# Reading an Interface Through Mutations: A Minibinder Against Arsenate Reductase

The target is arsenate reductase from Bacteroidota.

Target sequence: MLTIYGIKNCDTMKKAFQWLEAKKIPYSFHNYKEAGIDKKTLDLWLKHFPTDKLINTKGTTYRALPDADKATIGNKAKAIQLMMARPSLIKRPVWDFGNGTFYLGWNQEELEGMI

Starting binder sequence: SERRRRRRRYLREFFRLAREARAVLKENPGSAELARRFKRELERVARLLAREGYYVSVDVDPDGRVTYGLEFDQ

Modelled complex:
């Protein structure tokens, strides 16, 4: 079962949804803004993506963080707490293919090879 | 471009190896030697992808689990 994580009001998410619908690929959407994100899910992602890959350091949410919080993203436990408190920090989309494989971001050719 | 063609070739090879590893390990459960061989092959292609700008994390265990994460590291 494919689950795509992110937010709804994002051009990259819109491209992902349009592609999934056009290809008729069954999927679930997990909206960070509505459902948040839990530690169990983040721990699963962290098996392959360290915190500095998951956190969007180029985004406005990250840039608005106090410097003290920015300094903690290298600490796994504190980075998890930040991402749960502010899911907009997390890169989007995150693709979970349900078999322990994940893709981070949007690239049609690469995603076609994973479905 | 030449770089784009290399990236496509390495991606196709990586996905093919991951599918093959899953299939072979399912038919040969518990084979630590086969799991190590497939992990080495997948890691070799992951290094080629890394030179082309990808982040790749791969794990293969003897129970036939092949797991990976992929990002194009802009």
């Amino acid at each position: 079962m494919l689950t795509i994580y992110g937010i709804k009001n994002c051009d990259t998410m819109k491209k992902a949804f349009q592609w999934l619908e056009a290809k008729k690929i069954p999927y679930s959407f997990h909206n960070y803004k509505e459902a948040g994100i839990d530690k169990k899910t983040l721990d699963l992602w962290l098996k392959h993506f360290p915190t500095d890959k998951l956190i969007n350091t180029k985004g406005t949410t990250y840039r608005a963080l106090p410097d003290a919080d920015k300094a903690t993203i290298g600490n796994k436990a504190k980075a998890i707490q930040l991402m749960m408190a502010r899911p907009s920090l997390i890169k989007r989309p995150v693709w979970d293919f349900g078999n322990g494989t994940f893709y981070l971001g949007w690239n049609q050719e690469e995603l076609e090879g994973m479905i | 471009s030449e770089r784009r063609r290399r990236r496509r070739r390495y991606l196709r090879e990586f996905f093919r190896l991951a599918r093959e590893a899953r299939a072979v390990l399912k038919e040969n459960p518990g084979s630590a030697e086969l799991a190590r061989r497939f992990k080495r092959e997948l890691e070799r292609v992951a290094r080629l992808l890394a030179r082309e700008g990808y982040y790749v994390s791969v794990d293969v265990d003897p129970d036939g689990r092949v797991t990976y994460g992929l990002e194009f590291d802009q």

Every structure and every outcome below is computed, and none has been tested in the laboratory.

## Step 1: Thr67Val

The starting design is the first running best. Thr67 sits on the binder's second strand. Valine has nearly the same size and shape but no hydroxyl. Does that small difference matter?

Result: The predicted effect is strongly negative, and the running best stays as it is. In the running best, Thr67 hydrogen-bonds to the target's His48 and rests against its Gly100. With valine, the prediction no longer settles on a trustworthy placement, so there are no new contacts to read. A plausible reason is that valine, lacking a hydroxyl, cannot replace the hydrogen bond to His48.

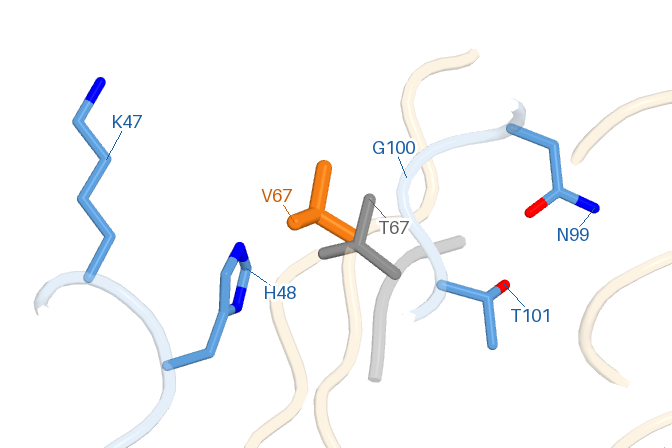
Close-up of Thr67Val, with the old side chain in gray, the new one in orange and the target's Lys47, His48, Asn99, Gly100 and Thr101 in blue. Throughout, dashed lines are the polar contacts of just the one model drawn; the description keeps to bonds found in a majority of the models.

## Step 2: Val58Gln and Phe72Lys

Two mutations arrive together, one on each strand of the binder. Both replace a hydrophobic side chain with a polar one, and the lysine adds a positive charge. How does the pair fare?

Result: This double mutant is predicted to bind far more weakly, so neither mutation is kept. Beforehand, Val58 makes only slight contact with the target's His48, and Phe72 only slight contact with Tyr103 and Glu110. Afterwards, neither position has a reliable modelled placement. Losing two hydrophobic side chains may be costly, but the pair cannot show which mutation is responsible.

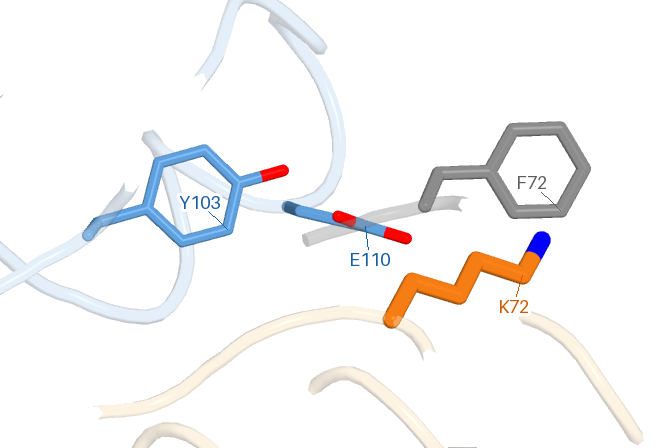
Close-up of Phe72Lys with the target's Tyr103 and Glu110.

## Step 3: Thr67His

Back to binder position 67. Histidine can form hydrogen bonds, as threonine can, but it brings a much larger ring. Is polarity enough here?

Result: The predicted effect is again strongly negative, and Thr67 stays. The hydrogen bond to the target's His48 and the contact with Gly100 belong to threonine; with histidine, no dependable arrangement emerges from the model. The ring may simply be too bulky for a spot that suits a small side chain.

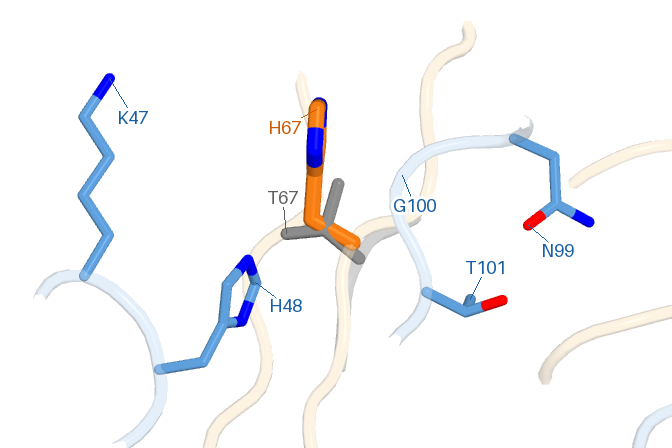
Close-up of Thr67His with the target's Lys47, His48, Asn99, Gly100 and Thr101.

## Step 4: Tyr55His

Tyr55 lies on the binder's first strand. Histidine is also aromatic, but smaller and more polar. What does the exchange do?

Result: The mutant is predicted to bind more tightly, and it becomes the running best. Tyr55 hydrogen-bonds to the backbone of the target's His48 and packs against His48, Phe49, Pro50 and Lys53. His55 keeps that hydrogen bond but packs only on Phe49 and Lys53. Nearby, the binder's Ser57 gains a hydrogen bond to the backbone of the target's Lys47. A smaller aromatic ring that still hydrogen-bonds may fit better here, though the contacts alone do not settle why.

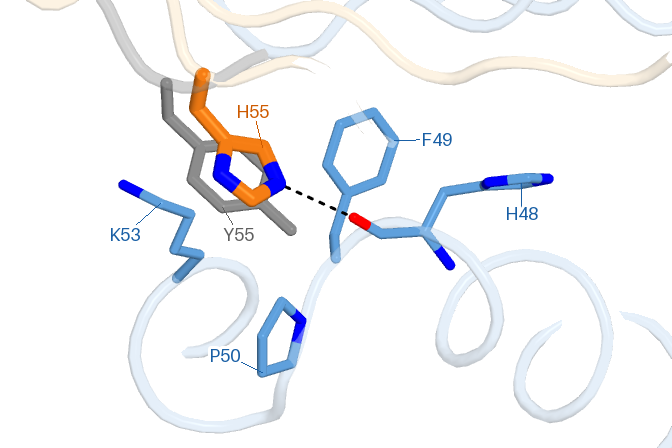
Close-up of Tyr55His with the target's His48, Phe49, Pro50 and Lys53.

## Step 5: Arg22Glu

Arg22 sits on the binder's first helix. Glutamate is shorter and reverses the charge. Can this position tolerate the reversal?

Result: The predicted effect is negative, and Arg22 is retained. Arginine hydrogen-bonds to the backbone of the target's Asn99, whereas Glu22 makes no steady contact with the target. Ser57's hydrogen bond to the Lys47 backbone disappears too. The likely reason is that the shorter, negatively charged side chain cannot stand in for arginine.

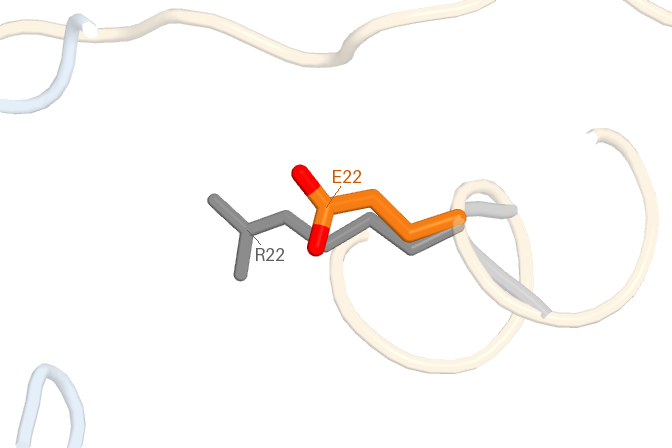
Close-up of Arg22Glu, with the old binder laid onto the new pose and no target residue close enough to be drawn.

## Step 6: Thr67Lys

Now position 67 receives a long, positively charged side chain. Could lysine find a useful partner where threonine sits?

Result: Lysine is predicted to bind more weakly than the running best, so it is set aside. Lys67 still rests against the target's Gly100, but the hydrogen bond to His48 is gone. Elsewhere on the binder, Arg22 and Ser57 lose their hydrogen bonds to the target's backbone and Leu70 loses its packing on Met114, while Glu71 gains packing on Phe49. Lysine's length and charge probably suit this small site poorly.

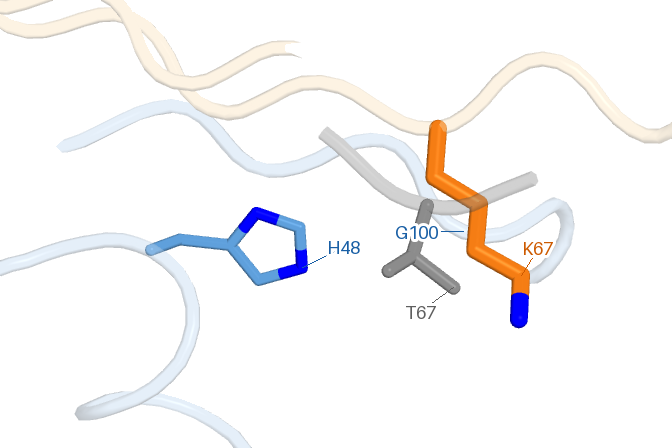
Close-up of Thr67Lys with the target's His48 and Gly100.

## Step 7: Thr67Asp

Aspartate is closer to threonine in size, but negatively charged. Does a compact polar group do the job?

Result: The predicted effect is strongly negative, and threonine remains. Asp67 keeps the packing on the target's Gly100 but not the hydrogen bond to His48. The Arg22 and Ser57 hydrogen bonds to the target's backbone are lost again, and Glu71 again gains packing on Phe49. Polarity alone seems insufficient; the negative charge may be unwelcome.

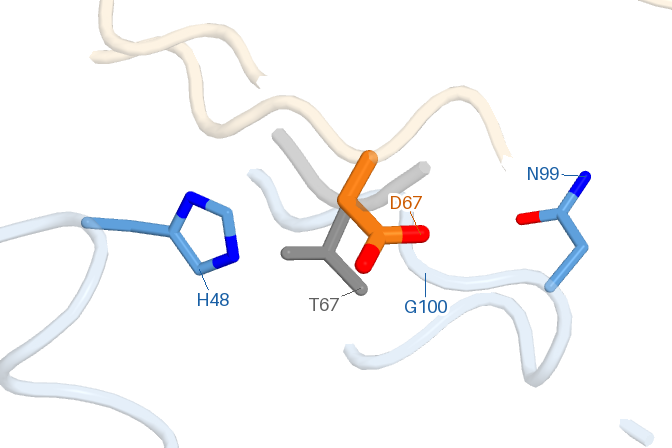
Close-up of Thr67Asp with the target's His48, Asn99 and Gly100.

## Step 8: Phe72Arg

Phe72, on the binder's second strand, is replaced by itself this time, with a long, positively charged arginine. What follows when a ring gives way to a charge?

Result: This mutant is predicted to bind much more tightly, and it is carried forward as the running best. Phe72 packs on the target's Glu110; Arg72 forms a salt bridge with it. Opposite charges offer a simple explanation. The earlier Phe72Lys also brought a positive charge, but it came with Val58Gln and on a different background, so it says little about lysine alone.

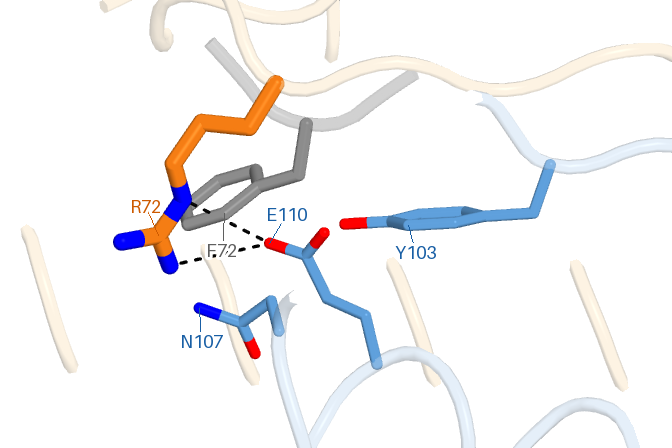
Close-up of Phe72Arg with the target's Tyr103, Asn107 and Glu110.

## Step 9: Leu70Trp

Leu70 is on the same strand. Tryptophan is also hydrophobic, but far larger. Does more surface mean a better fit?

Result: The predicted effect is strongly negative, and Leu70 stays. The backbone hydrogen bonds to the target's Phe102 and Leu104 survive, as does the packing on Tyr103 and Met114. Trp70 even adds packing on Phe102, and Ser57 gains a backbone hydrogen bond to His48. But three binder neighbors lose contacts: Leu11 with Glu110, Phe15 with Gly113 and Tyr68 with Met114. The extra bulk may be disturbing the surrounding packing.

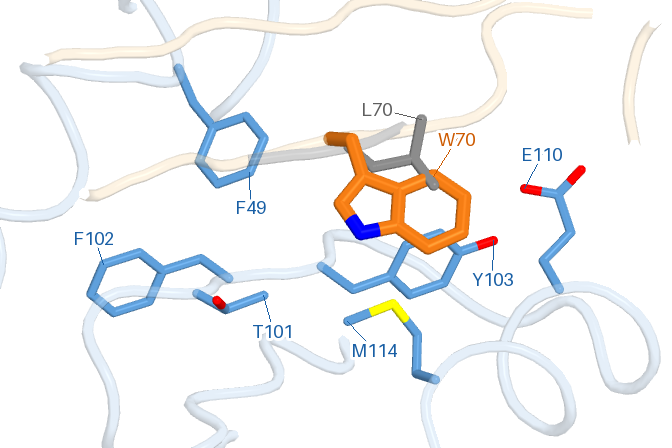
Close-up of Leu70Trp with the target's Phe49, Thr101, Phe102, Tyr103, Glu110 and Met114.

## Step 10: Tyr68Glu

Tyr68 is an aromatic residue on the second strand. Glutamate swaps the ring for a negative charge. How much does the ring matter?

Result: The mutant is predicted to bind far more weakly and is not kept. The backbone hydrogen bonds to the target's Gly100 and Phe102 hold, and Glu68 adds a hydrogen bond to Thr101 while still packing there. What vanishes is the packing on Met114, along with the binder's Phe15 contact with Gly113. A charged side chain is probably a poor substitute for an aromatic ring beside methionine.

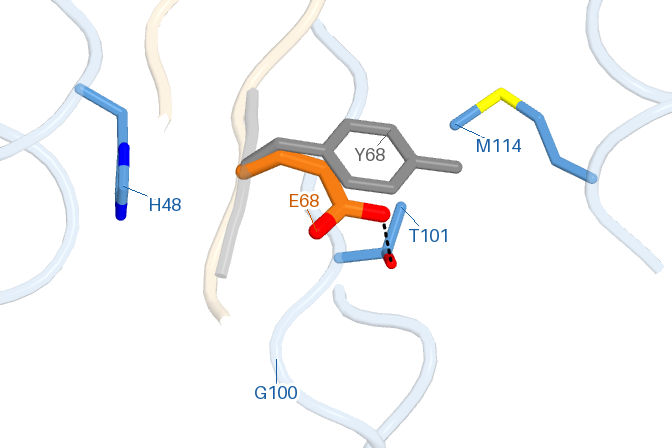
Close-up of Tyr68Glu with the target's His48, Gly100, Thr101 and Met114.

## Step 11: Phe15Met and Arg22Lys

Both mutations fall on the binder's first helix. One trades an aromatic side chain for a flexible hydrophobic one; the other keeps the positive charge but changes the group that carries it. Are these swaps mild enough?

Result: The predicted effect of the pair is strongly negative, and both original residues remain. Met15 still packs on the target's Gly113 and Met114, as Phe15 does. Arg22 hydrogen-bonds to Thr101 and to the backbone of Asn99, but Lys22 only grazes those residues. The lost hydrogen bonds are a plausible cause, yet the pair cannot clear Phe15Met of blame.

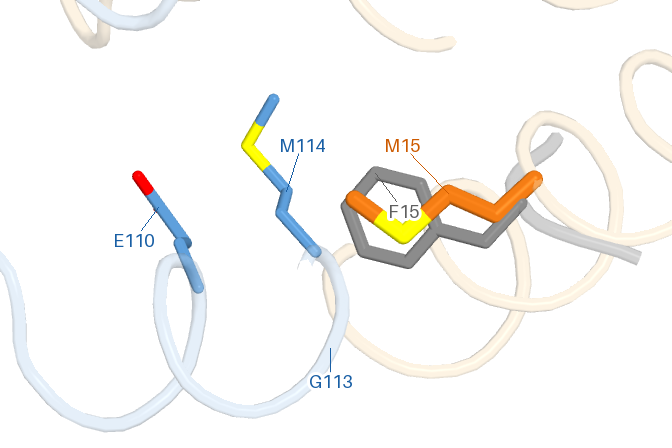
Close-up of Phe15Met with the target's Glu110, Gly113 and Met114.

## Step 12: Asp73Ser

Asp73 lies in a loop near the end of the binder. Serine is small and polar, but uncharged. Is the charge needed?

Result: The prediction barely moves, and the running best is left unchanged. Asp73 has a salt bridge with the target's Lys53, and Ser73 replaces it with a hydrogen bond to the same residue. One polar interaction may roughly make up for the other.

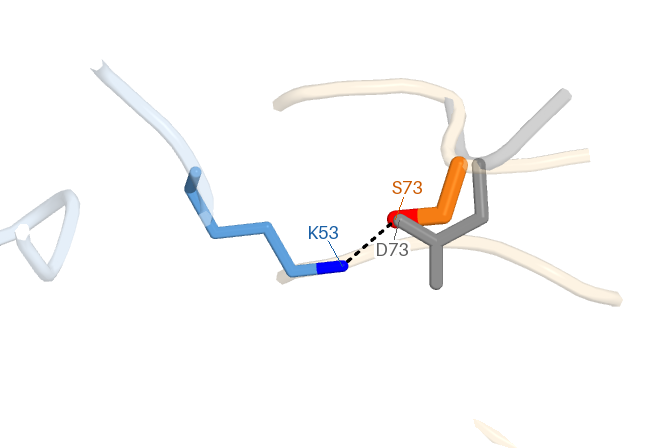
Close-up of Asp73Ser with the target's Lys53.

## Step 13: Thr67Ala

Alanine trims binder position 67 down to a single methyl group. Is being small enough?

Result: Alanine is predicted to bind more weakly, so Thr67 stays once more. In this running best, the modelled threonine packs on the target's Gly100 without a listed hydrogen bond to His48, and Ala67 makes the same packing contact. The contacts therefore do not explain the drop. The missing hydroxyl is a possible cause, but only an inference.

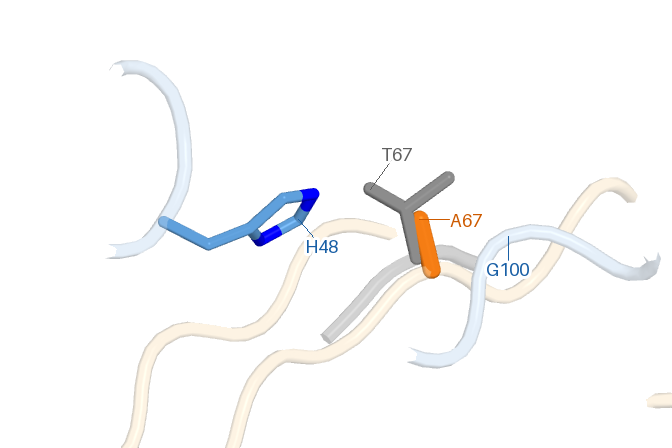
Close-up of Thr67Ala with the target's His48 and Gly100.

## Step 14: Gly69Pro

Gly69 sits between Tyr68 and Leu70 on the second strand. Proline brings a rigid ring that restricts the backbone. Can the strand accept it?

Result: The predicted effect is strongly negative, and glycine is kept. Gly69 itself makes only slight contact with the target's His48, Phe49 and Phe102, but its neighbors on both sides form backbone hydrogen bonds with the target. With proline, no reliable placement is predicted. The rigid ring probably disrupts the strand.

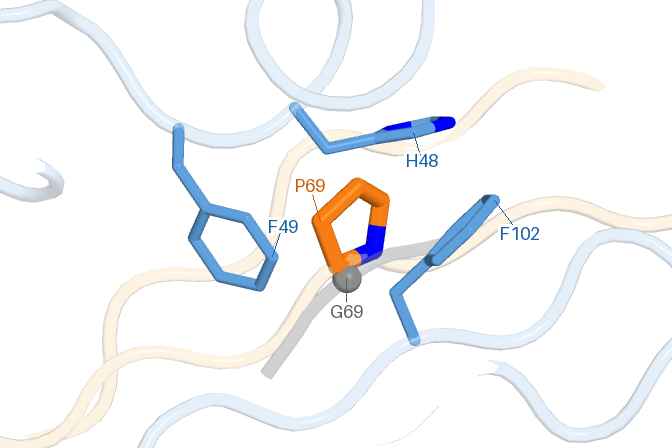
Close-up of Gly69Pro, with the variant laid onto the earlier design's pose beside the target's His48, Phe49 and Phe102.

## Step 15: Arg72Tyr

The arginine gained at position 72 now gives way to an aromatic residue with a hydroxyl. Can tyrosine take over its role?

Result: Tyrosine is predicted to bind far more weakly, and Arg72 remains. The salt bridge with the target's Glu110 is lost, leaving Tyr72 with only marginal contact there. This fits the idea that a positive charge suits this position, since tyrosine cannot pair with Glu110 in that way.

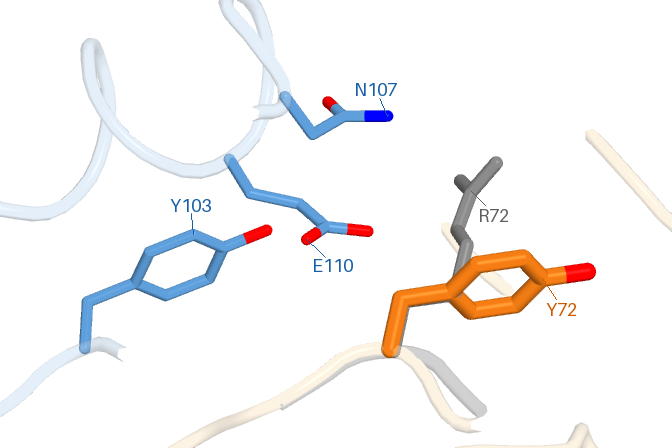
Close-up of Arg72Tyr with the target's Tyr103, Asn107 and Glu110.

## Step 16: Glu71Phe

Glu71 is a charged residue on the second strand. Phenylalanine offers a broad hydrophobic ring instead. Which does the target prefer?

Result: Neither, according to the prediction: the two are about level, and the running best keeps Glu71. Glutamate forms a salt bridge with the target's Lys91 and packs on Leu104. Phe71 gives up the salt bridge, keeps Leu104 and adds packing on Phe49 and Lys53, while the binder's His55 loses its contact with Lys53. The gains and losses may roughly cancel.

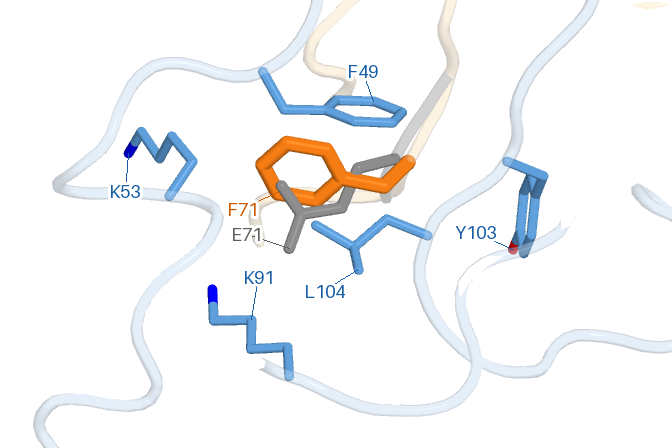
Close-up of Glu71Phe with the target's Phe49, Lys53, Lys91, Tyr103 and Leu104.

## Step 17: Ala35Lys and Asp73Leu

One mutation puts a positive charge on the binder's second helix; the other puts a hydrophobic side chain in the loop at position 73. What does the combination do?

Result: The predicted effect is positive, and both mutations enter the running best. Position 35 has no steady contact with the target before or after. At position 73, the salt bridge with the target's Lys53 is replaced by leucine packing on that same residue. Ser57 gains a backbone hydrogen bond to His48, while His55 loses packing on Pro50. Leucine may pack well along lysine's carbon chain, but the two mutations were not separated, so neither can claim the improvement.

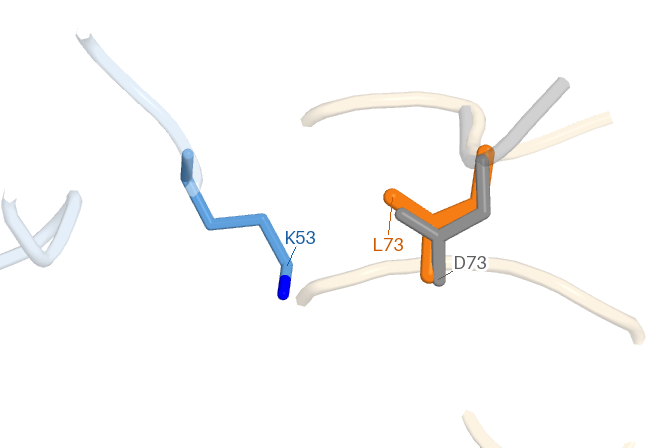
Close-up of Asp73Leu with the target's Lys53.

## The final design

The overall best combines Tyr55His, Phe72Arg, Ala35Lys and Asp73Leu, and it is predicted to bind much more tightly than the starting design.

Final binder sequence: SERRRRRRRYLREFFRLAREARAVLKENPGSAELKRRFKRELERVARLLAREGYHVSVDVDPDGRVTYGLERLQ

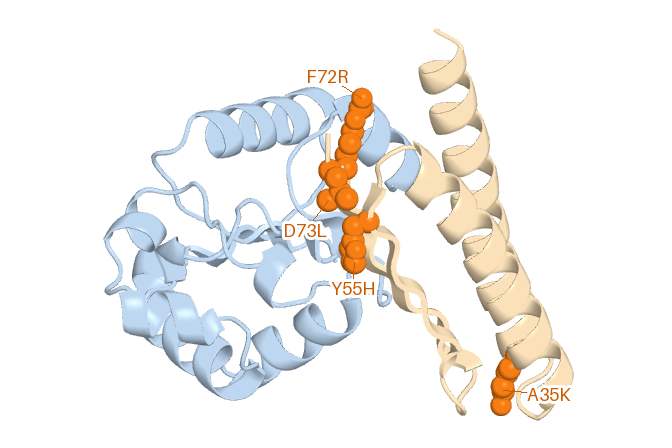
The whole final complex, with the target in pale blue, the binder in pale orange and the side chains that differ from the start shown as orange spheres.

## What this target wants from a binder

The predictions favor a binder whose second strand pairs with the target's edge around Gly100, Phe102 and Leu104. Tyr68 and Leu70 supply those backbone hydrogen bonds, and their side chains matter too: a charge at 68 or a much larger ring at 70 is predicted to be costly even when the pairing survives. Between them, keep Gly69 and avoid proline.

At position 67, near His48 and Gly100, threonine outranks valine, alanine, histidine, lysine and aspartate. Something both small and able to hydrogen-bond appears to suit it, without a charge.

At position 72, facing Glu110, the predictions favor arginine over either aromatic residue tried. Lysine was tested only alongside another mutation, so it remains an open question. At position 55, near His48, Phe49 and Lys53, histidine is favored over the larger tyrosine.

On the first helix, keep Arg22 for its hydrogen bonds near Asn99 and Thr101; glutamate there is predicted to weaken binding, and lysine fared badly in a pair. Phe15, against Gly113 and Met114, is worth keeping too, though its replacement was never tested alone.

Positions 71 and 73 look more forgiving. Glutamate and phenylalanine are nearly level at 71, as are aspartate and serine at 73. Leucine at 73, packing on Lys53, is promising, but its benefit cannot be separated from that of Lys35.